# A nanobody against ribosomal protein uL23

A protein surface that mixes arginines with hydrophobic side chains sets a binder two tasks: to cover nonpolar groups, and to compensate charged groups for the water they lose. The large ribosomal subunit protein uL23 of Desulforapulum autotrophicum presented such a site to a 123-residue nanobody. All structures here were modeled, so every effect on binding is a prediction rather than a measurement.

Target sequence: MREYDIIRRPINTEKTNLQKETDNQITFEVARDANRVDIKNAIEKIFNTRVQAVKTMQVKGKVKQRGRIVGKRRNWKKAIVKLMPGQRIDFFEGV

Starting nanobody: EVQLVESGGGLVQPGGSLTLSCAASGFSVSISLMAWYRQAPGKKRELVAYIRITGYIKYMDSVKGRFTISRDNAKNSVYLQMNSLRAEDTAVYYCAKEGGPGVDPDDPDDYYWGQGTLVTVSS

Co-folded model of the target and the binder:
């Protein structure tokens, strides 16, 4: 079930929470190989909602250091999903 | 504070069953990748199974069909049902939570780990 592997996690920051409240936009980490159509279809199927638009961008993984070894998270794909008017996604109740 | 507490390990005969539990606190299991890993003596810690927020599940090949990962959001807990146990399943089993975006379950870095629960499969 590829759709269920595309959507990785919600991204919750002050900026993304404001976007949700004012612009009905929800931000996710998505599979790096997913395109906007894949993401739209996955969100609509998984969350039983309607998507107006999807914007994607690559985010550089953070560098971290633990003693003498430097670790880094991998680059990841962010998707900003704008829902159709009147639509919502509630993670803590509907997922 | 993120905490993961495993339980349910023990000694079992080959062909037997055990259910492992992982009680989580400090975060919601419903919005994080949750996983079970295991480490046998002298070996690297290896992924056993994970479950994504969407319900997508992956198992390592050697446990597929025998083990079942599940999640109970109301109890904020994750489980591993282990059936048809074999001697090679003997290991310390760890519950794990991803630390943030950009992590890879096949090469876990920046993860939260429990203390582990020992499973021994022996005659």
């Amino acid at each position: 079930m590829r759709e269920y592997d595309i959507i990785r996690r919600p991204i919750n920051t002050e900026k993304t929470n404001l976007q949700k409240e004012t612009d009905n936009q929800i931000t996710f980490e998505v599979a790096r190989d997913a395109n906007r159509v894949d993401i739209k279809n996955a969100i609509e199927k998984i969350f039983n909602t309607r998507v107006q638009a999807v914007k994607t961008m690559q985010v550089k993984g953070k560098v971290k250091q633990r003693g003498r070894i430097v670790g880094k998270r991998r680059n990841w794909k962010k998707a900003i999903v704008k829902l159709m008017p009147g639509q919502r996604i509630d993670f803590f109740e509907g997922v | 504070e993120v905490q993961l507490v495993e339980s349910g390990g023990g000694l079992v005969q080959p062909g037997g069953s055990l259910t492992l539990s992982c009680a989580a606190s400090g975060f919601s299991v419903s919005i994080s990748l949750m996983a079970w890993y295991r480490q046998a003596p002298g070996k690297k810690r290896e992924l056993v199974a994970y479950i994504r927020i969407t319900g997508y599940i992956k198992y390592m090949d050697s446990v597929k069909g025998r083990f079942t990962i599940s999640r109970d959001n109301a109890k904020n807990s994750v489980y591993l049902q282990m059936n048809s146990l074999r001697a090679e399943d003997t290991a310390v089993y760890y519950c794990a939570k991803e630390g943030g975006p950009g992590v890879d379950p096949d090469d876990p870095d920046d993860y939260y780990w429990g203390q582990g629960t020992l499973v021994t499969v022996s005659s």

Numbering runs sequentially along each chain, without an antibody scheme, and residues are the binder's unless assigned to the target. Initially, CDR2 lay against the target's N-terminal segment, while CDR3 reached several basic side chains. Each variant was built on the running best, at first the starting nanobody.

## CDR3 and the basic surface

The first variant was Pro101→Tyr/Asp110→Tyr. The proline had rested on target Arg9, Ile11 and Trp76, and the aspartate had formed salt bridges with target Lys64 and Arg73. The result was predicted to be a far looser binder than the running best. It could not be placed reliably on the target, leaving the cause unresolved.

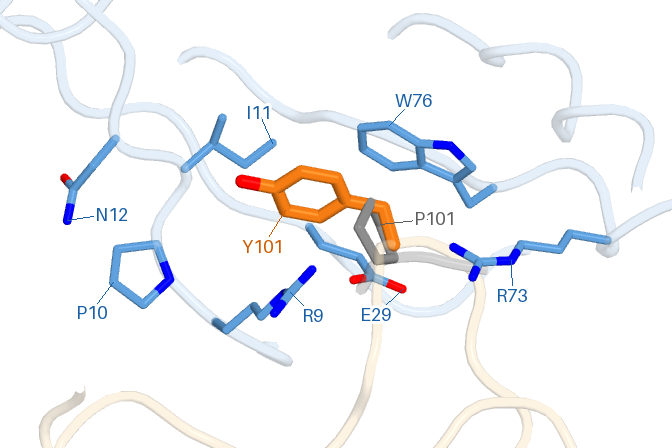
Pro101→Tyr near target Arg9, Ile11 and Trp76, with the old side chain gray, the new one orange and target residues blue. Only one of the repeated predictions is pictured each time, with dashes for its possible hydrogen bonds; the description keeps to bonds found in a majority of the models.

Gly102→Tyr replaced a residue whose backbone hydrogen-bonded to target Glu29 and Arg74. In short, predicted binding was far worse. No dependable pose emerged, but the loop may have needed glycine's small size or backbone freedom.

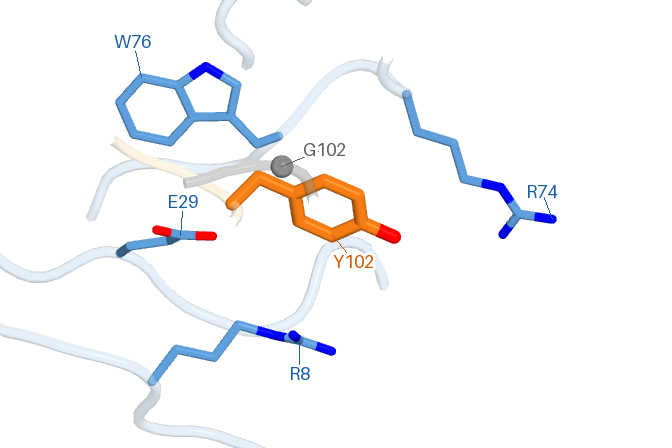
Gly102→Tyr with target Arg8, Glu29, Arg74 and Trp76.

Ser30→Phe/Asp104→Gln changed a serine that grazed target Phe92 and an aspartate paired with target Arg74. Given these edits, binding was expected to diminish. The pose was uncertain, and either the added bulk or the lost charge could have been responsible.

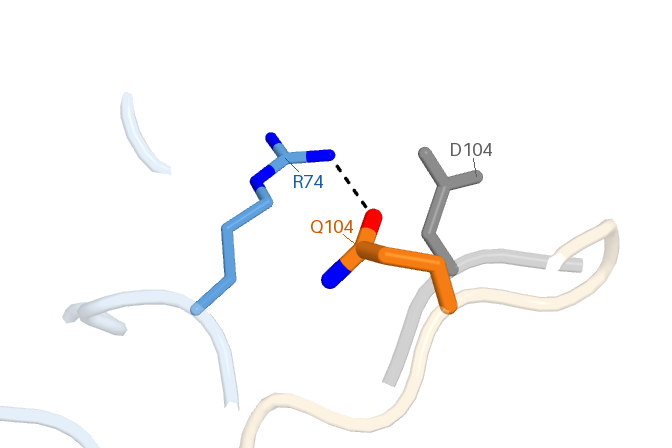
Asp104→Gln beside target Arg74.

## CDR2 and the nonpolar patch

Ile53→Phe enlarged a side chain that lay against target Arg8 and Arg9. Predicted binding went up, and this variant became the running best. The ring kept both contacts and added target Ile7, Pro10, Phe28, Phe47 and Phe91, probably burying a hydrophobic patch beyond isoleucine's reach.

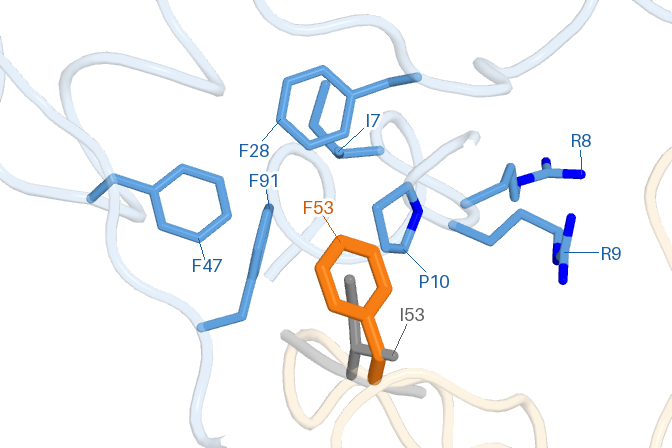
Ile53→Phe among target Ile7, Pro10, Phe28, Phe47 and Phe91.

## The CDR3 and CDR1 flanks

In Gly99→Arg/Asp106→Tyr, the glycine's backbone had hydrogen-bonded to target Arg73, while the aspartate had no steady partner. Under these edits the modeled interface became stronger, and both were carried forward with Phe53. The contacts did not explain the gain: Arg99 sat near the like charge of target Arg73, Tyr106 made no lasting contact, and Gly102 lost its bond to target Arg74. Neither edit could be credited alone.

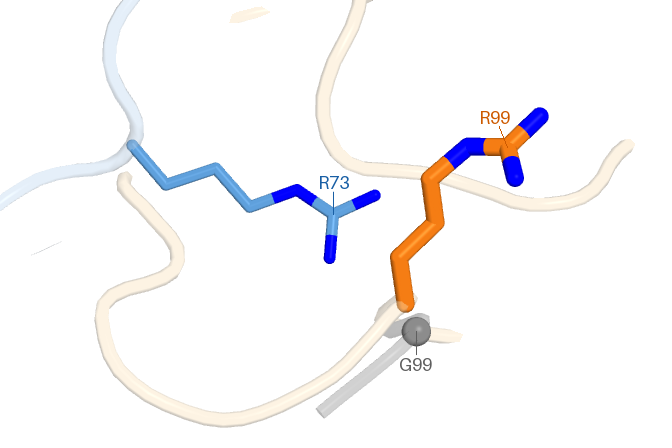
Gly99→Arg beside target Arg73.

Ser30→Arg/Gly100→Gln altered a serine that by now touched target Phe92 and bonded to its backbone, and a glycine that brushed target Arg9. Benchmarked against the running best, the variant ranked lower for predicted binding. Arg30 engaged target Phe91 instead, Gln100 contacted target Arg9 and Arg73, and framework Asn73 left target Phe92. The losses around that phenylalanine may have outweighed the new contacts.

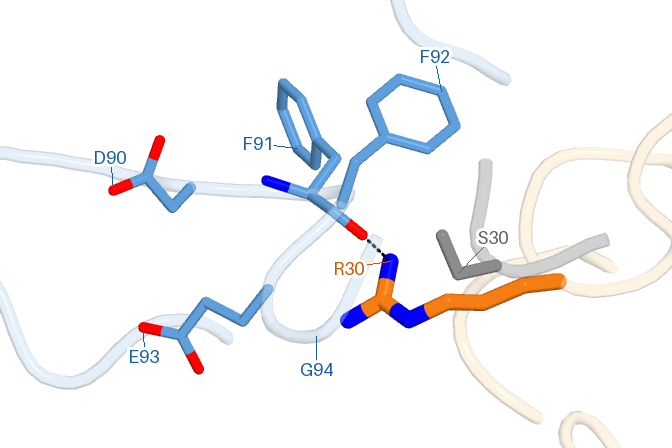
Ser30→Arg near target Phe91, Phe92 and Glu93.

## CDR2 and the N-terminal segment

Phe53→Leu/Thr54→Val exchanged the ring in the hydrophobic patch and a threonine hydrogen-bonded to the backbone of target Tyr4. The resulting nanobody was computed to bind far more loosely. Leu53 reached only target Ile7 and Arg8, while Val54, lacking a hydroxyl, touched target Tyr4 and Ile46 without the hydrogen bond. Both losses plausibly contributed.

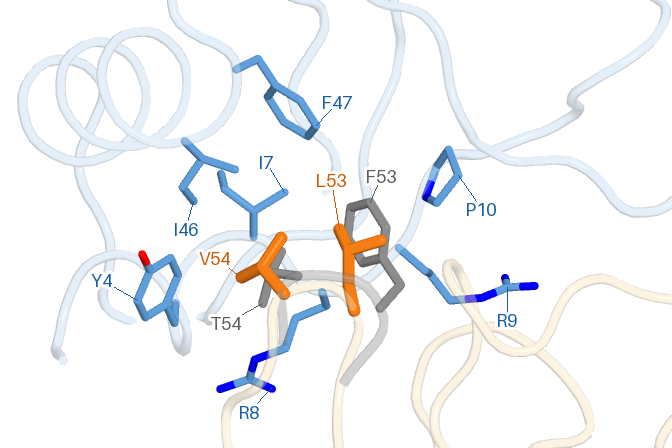
Phe53→Leu/Thr54→Val with target Tyr4, Ile7, Arg8, Ile46 and Phe47.

Arg52→Asn shortened a side chain that formed a salt bridge with target Asp5 and lay against target Arg8 despite their like charges. The forecast was much worse binding. Asparagine only skimmed the surface, apparently lacking both the reach and the charge to engage the aspartate.

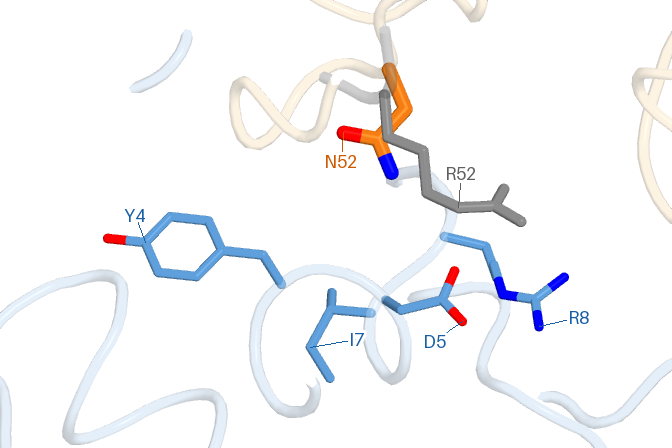
Arg52→Asn with target Tyr4, Asp5, Ile7 and Arg8.

## Across CDR2 and CDR3

Pro101→Tyr returned alone, at a proline then touching target Arg9 and Trp76. Given this edit, expected binding was essentially unaltered, and proline stayed. Tyrosine added contacts with target Ile11 and Glu29 to no evident benefit. Its tolerance cast suspicion on Asp110→Tyr in the first variant, although the background had since changed.

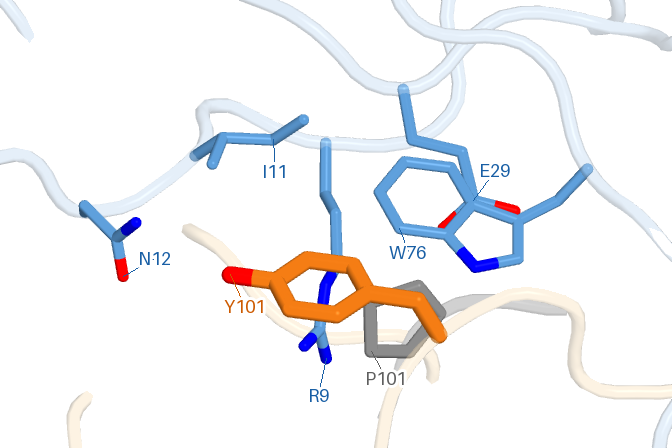
Pro101→Tyr with target Arg9, Ile11, Glu29 and Trp76.

Arg52→Leu/Glu98→Asp edited the salt-bridge partners of target Asp5 and Arg9, respectively. Predicted binding went down sharply. Asp98 kept its bridge, but Leu52 made only glancing contact, and Asp104 lost its bridge to target Arg74. In light of the asparagine variant, removing Arg52 was the likelier cause.

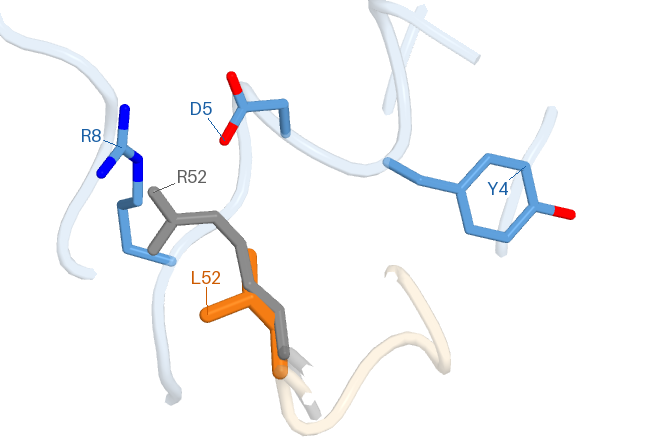
Arg52→Leu with target Tyr4, Asp5 and Arg8.

Arg52→Lys/Pro101→Tyr put a different cation opposite target Asp5 and again replaced the proline on target Arg9 and Trp76. Under this pair, the modeled interface became far weaker. Lysine kept the salt bridge and bonded to the backbone of target Tyr4, but Thr54 lost its own bond there, and Tyr56 left target Asp5. Since Tyr101 alone had been neutral, lysine was the probable cause. Arginine's broad, flat guanidinium group may have organized its neighbors in a way that charge alone could not.

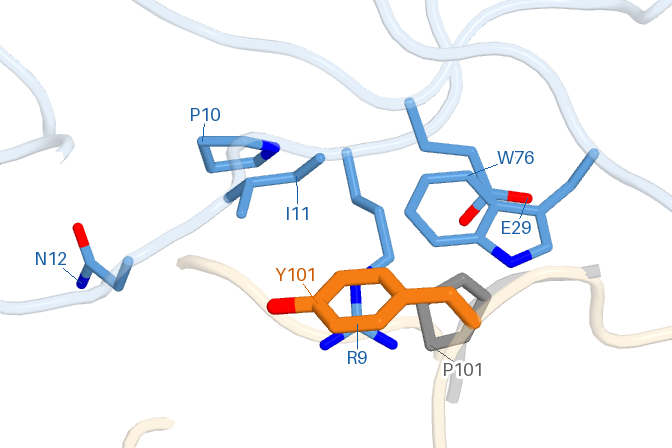
Pro101→Tyr with target Arg9, Pro10, Ile11, Glu29 and Trp76.

Asp104→Gly removed a side chain that both leaned on target Arg74 and paired with its charge. Against the running best, this variant ranked far lower for predicted binding. Glycine held no steady contact, and it may also have made the loop more flexible.

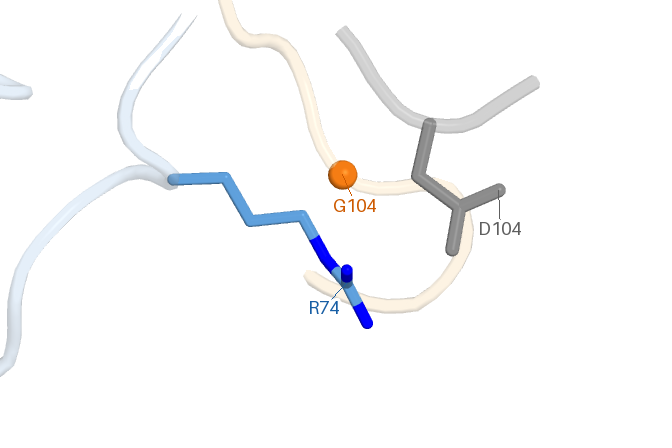
Asp104→Gly beside target Arg74.

Arg99→Ser/Asp104→Asn neutralized the cation near target Arg73 and the anion on target Arg74. The variant was predicted to bind about as tightly as the running best and was not adopted. Ser99 hydrogen-bonded to target Arg73, while Asn104 stayed against target Arg74 without a salt bridge. Either packing mattered more than charge at position 104, or relief of repulsion at position 99 offset the loss.

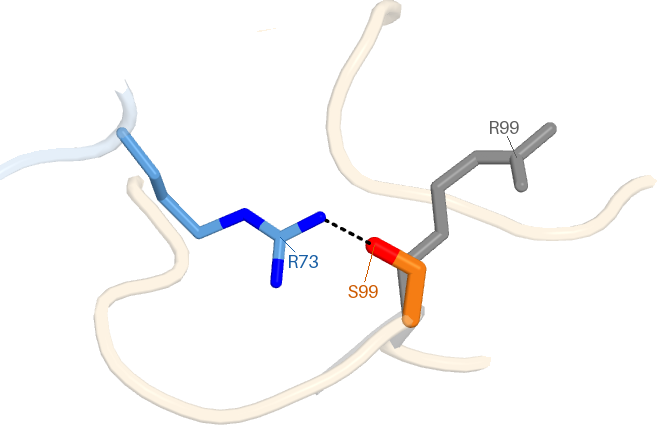
Arg99→Ser beside target Arg73.

## The target's C-terminal tail and adjoining patch

Ser28→Arg replaced a serine hydrogen-bonded to the backbone of target Glu93. In brief, little change in binding was predicted, and serine remained. Arg28 found no stable partner, and Ser30 lost its hold on target Phe92, suggesting that these tail contacts alone contributed little.

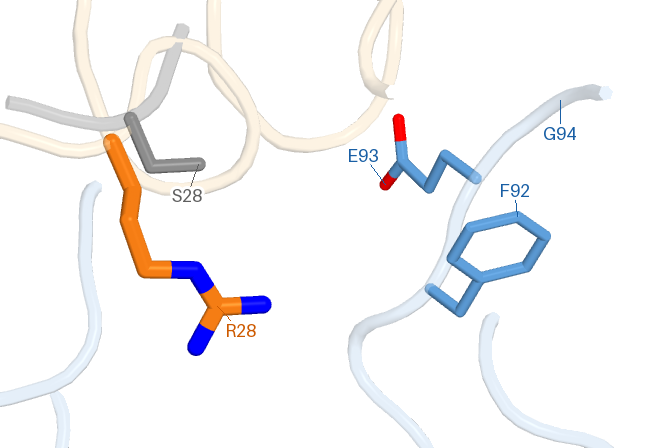
Ser28→Arg near target Phe92, Glu93 and Gly94.

Phe53→Val substituted a branched aliphatic group for the ring that met target Phe28, Phe47 and Phe91. Given this edit, binding was expected to be greatly diminished. Valine touched only target Arg9 and Pro10. Like isoleucine and leucine, it missed the aromatic residues, supporting the inference that reaching them mattered.

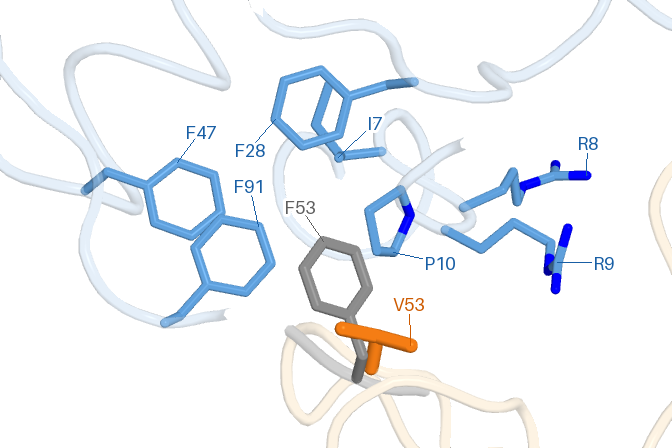
Phe53→Val among target Arg9, Pro10, Phe28, Phe47 and Phe91.

Ser28→Thr/Pro105→Glu changed the serine bonded to target Glu93 and a proline with no regular partner. Predicted binding stayed roughly put, and neither edit was kept. Thr28 preserved the hydrogen bond, and Glu105 gained a salt bridge to target Arg8. The cost of desolvating those charges, or of losing proline's rigidity, may have canceled the benefit.

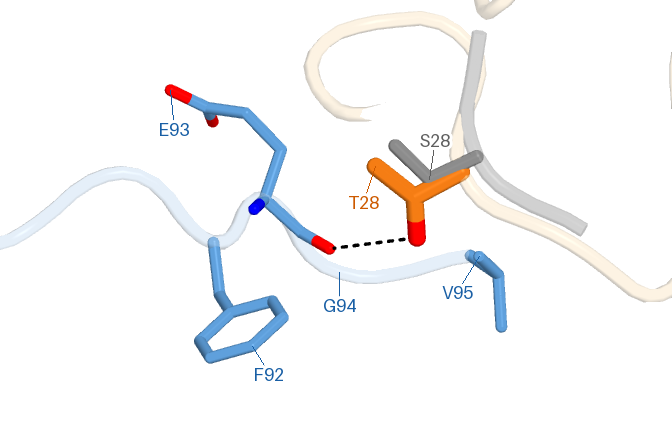
Ser28→Thr near target Phe92, Glu93, Gly94 and Val95.

## The interface as a whole

The overall best design carried Ile53→Phe/Gly99→Arg/Asp106→Tyr. It ranked far above the start for predicted binding, and its interface was modeled with moderate confidence.

Final nanobody: EVQLVESGGGLVQPGGSLTLSCAASGFSVSISLMAWYRQAPGKKRELVAYIRFTGYIKYMDSVKGRFTISRDNAKNSVYLQMNSLRAEDTAVYYCAKERGPGVDPYDPDDYYWGQGTLVTVSS

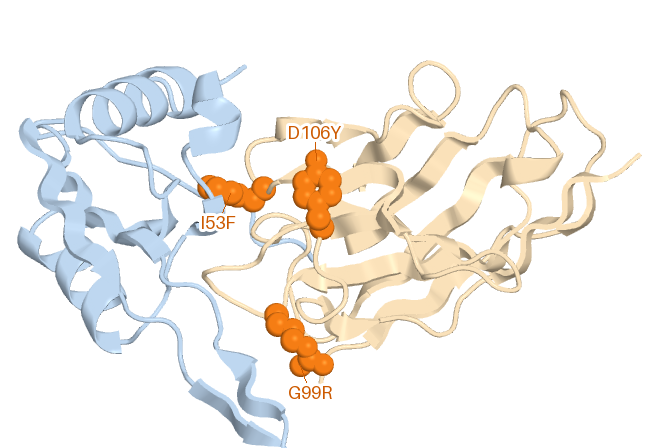
The final complex, with the target pale blue, the binder pale orange and the side chains that differ from the start as orange spheres.

The predictions favored a binder anchored through CDR2, with phenylalanine at position 53 reaching the target's aromatic patch and arginine at 52 facing target Asp5. In CDR3 they favored glycine at 102 and a side chain at 104 able to rest on target Arg74: aspartate, or asparagine when accompanied by Ser99. The Thr54 hydroxyl and the Asp110 carboxylate appeared worth keeping, though neither was edited alone, and Arg99 and Tyr106 were favored only as a pair.

The predictions argued against aliphatic residues at 53, replacement of Arg52 even by lysine, bulk at 102 and glycine at 104. Positions 28, 101 and 105 tolerated the side chains tried in the final background, but extra contacts there brought no predicted gain.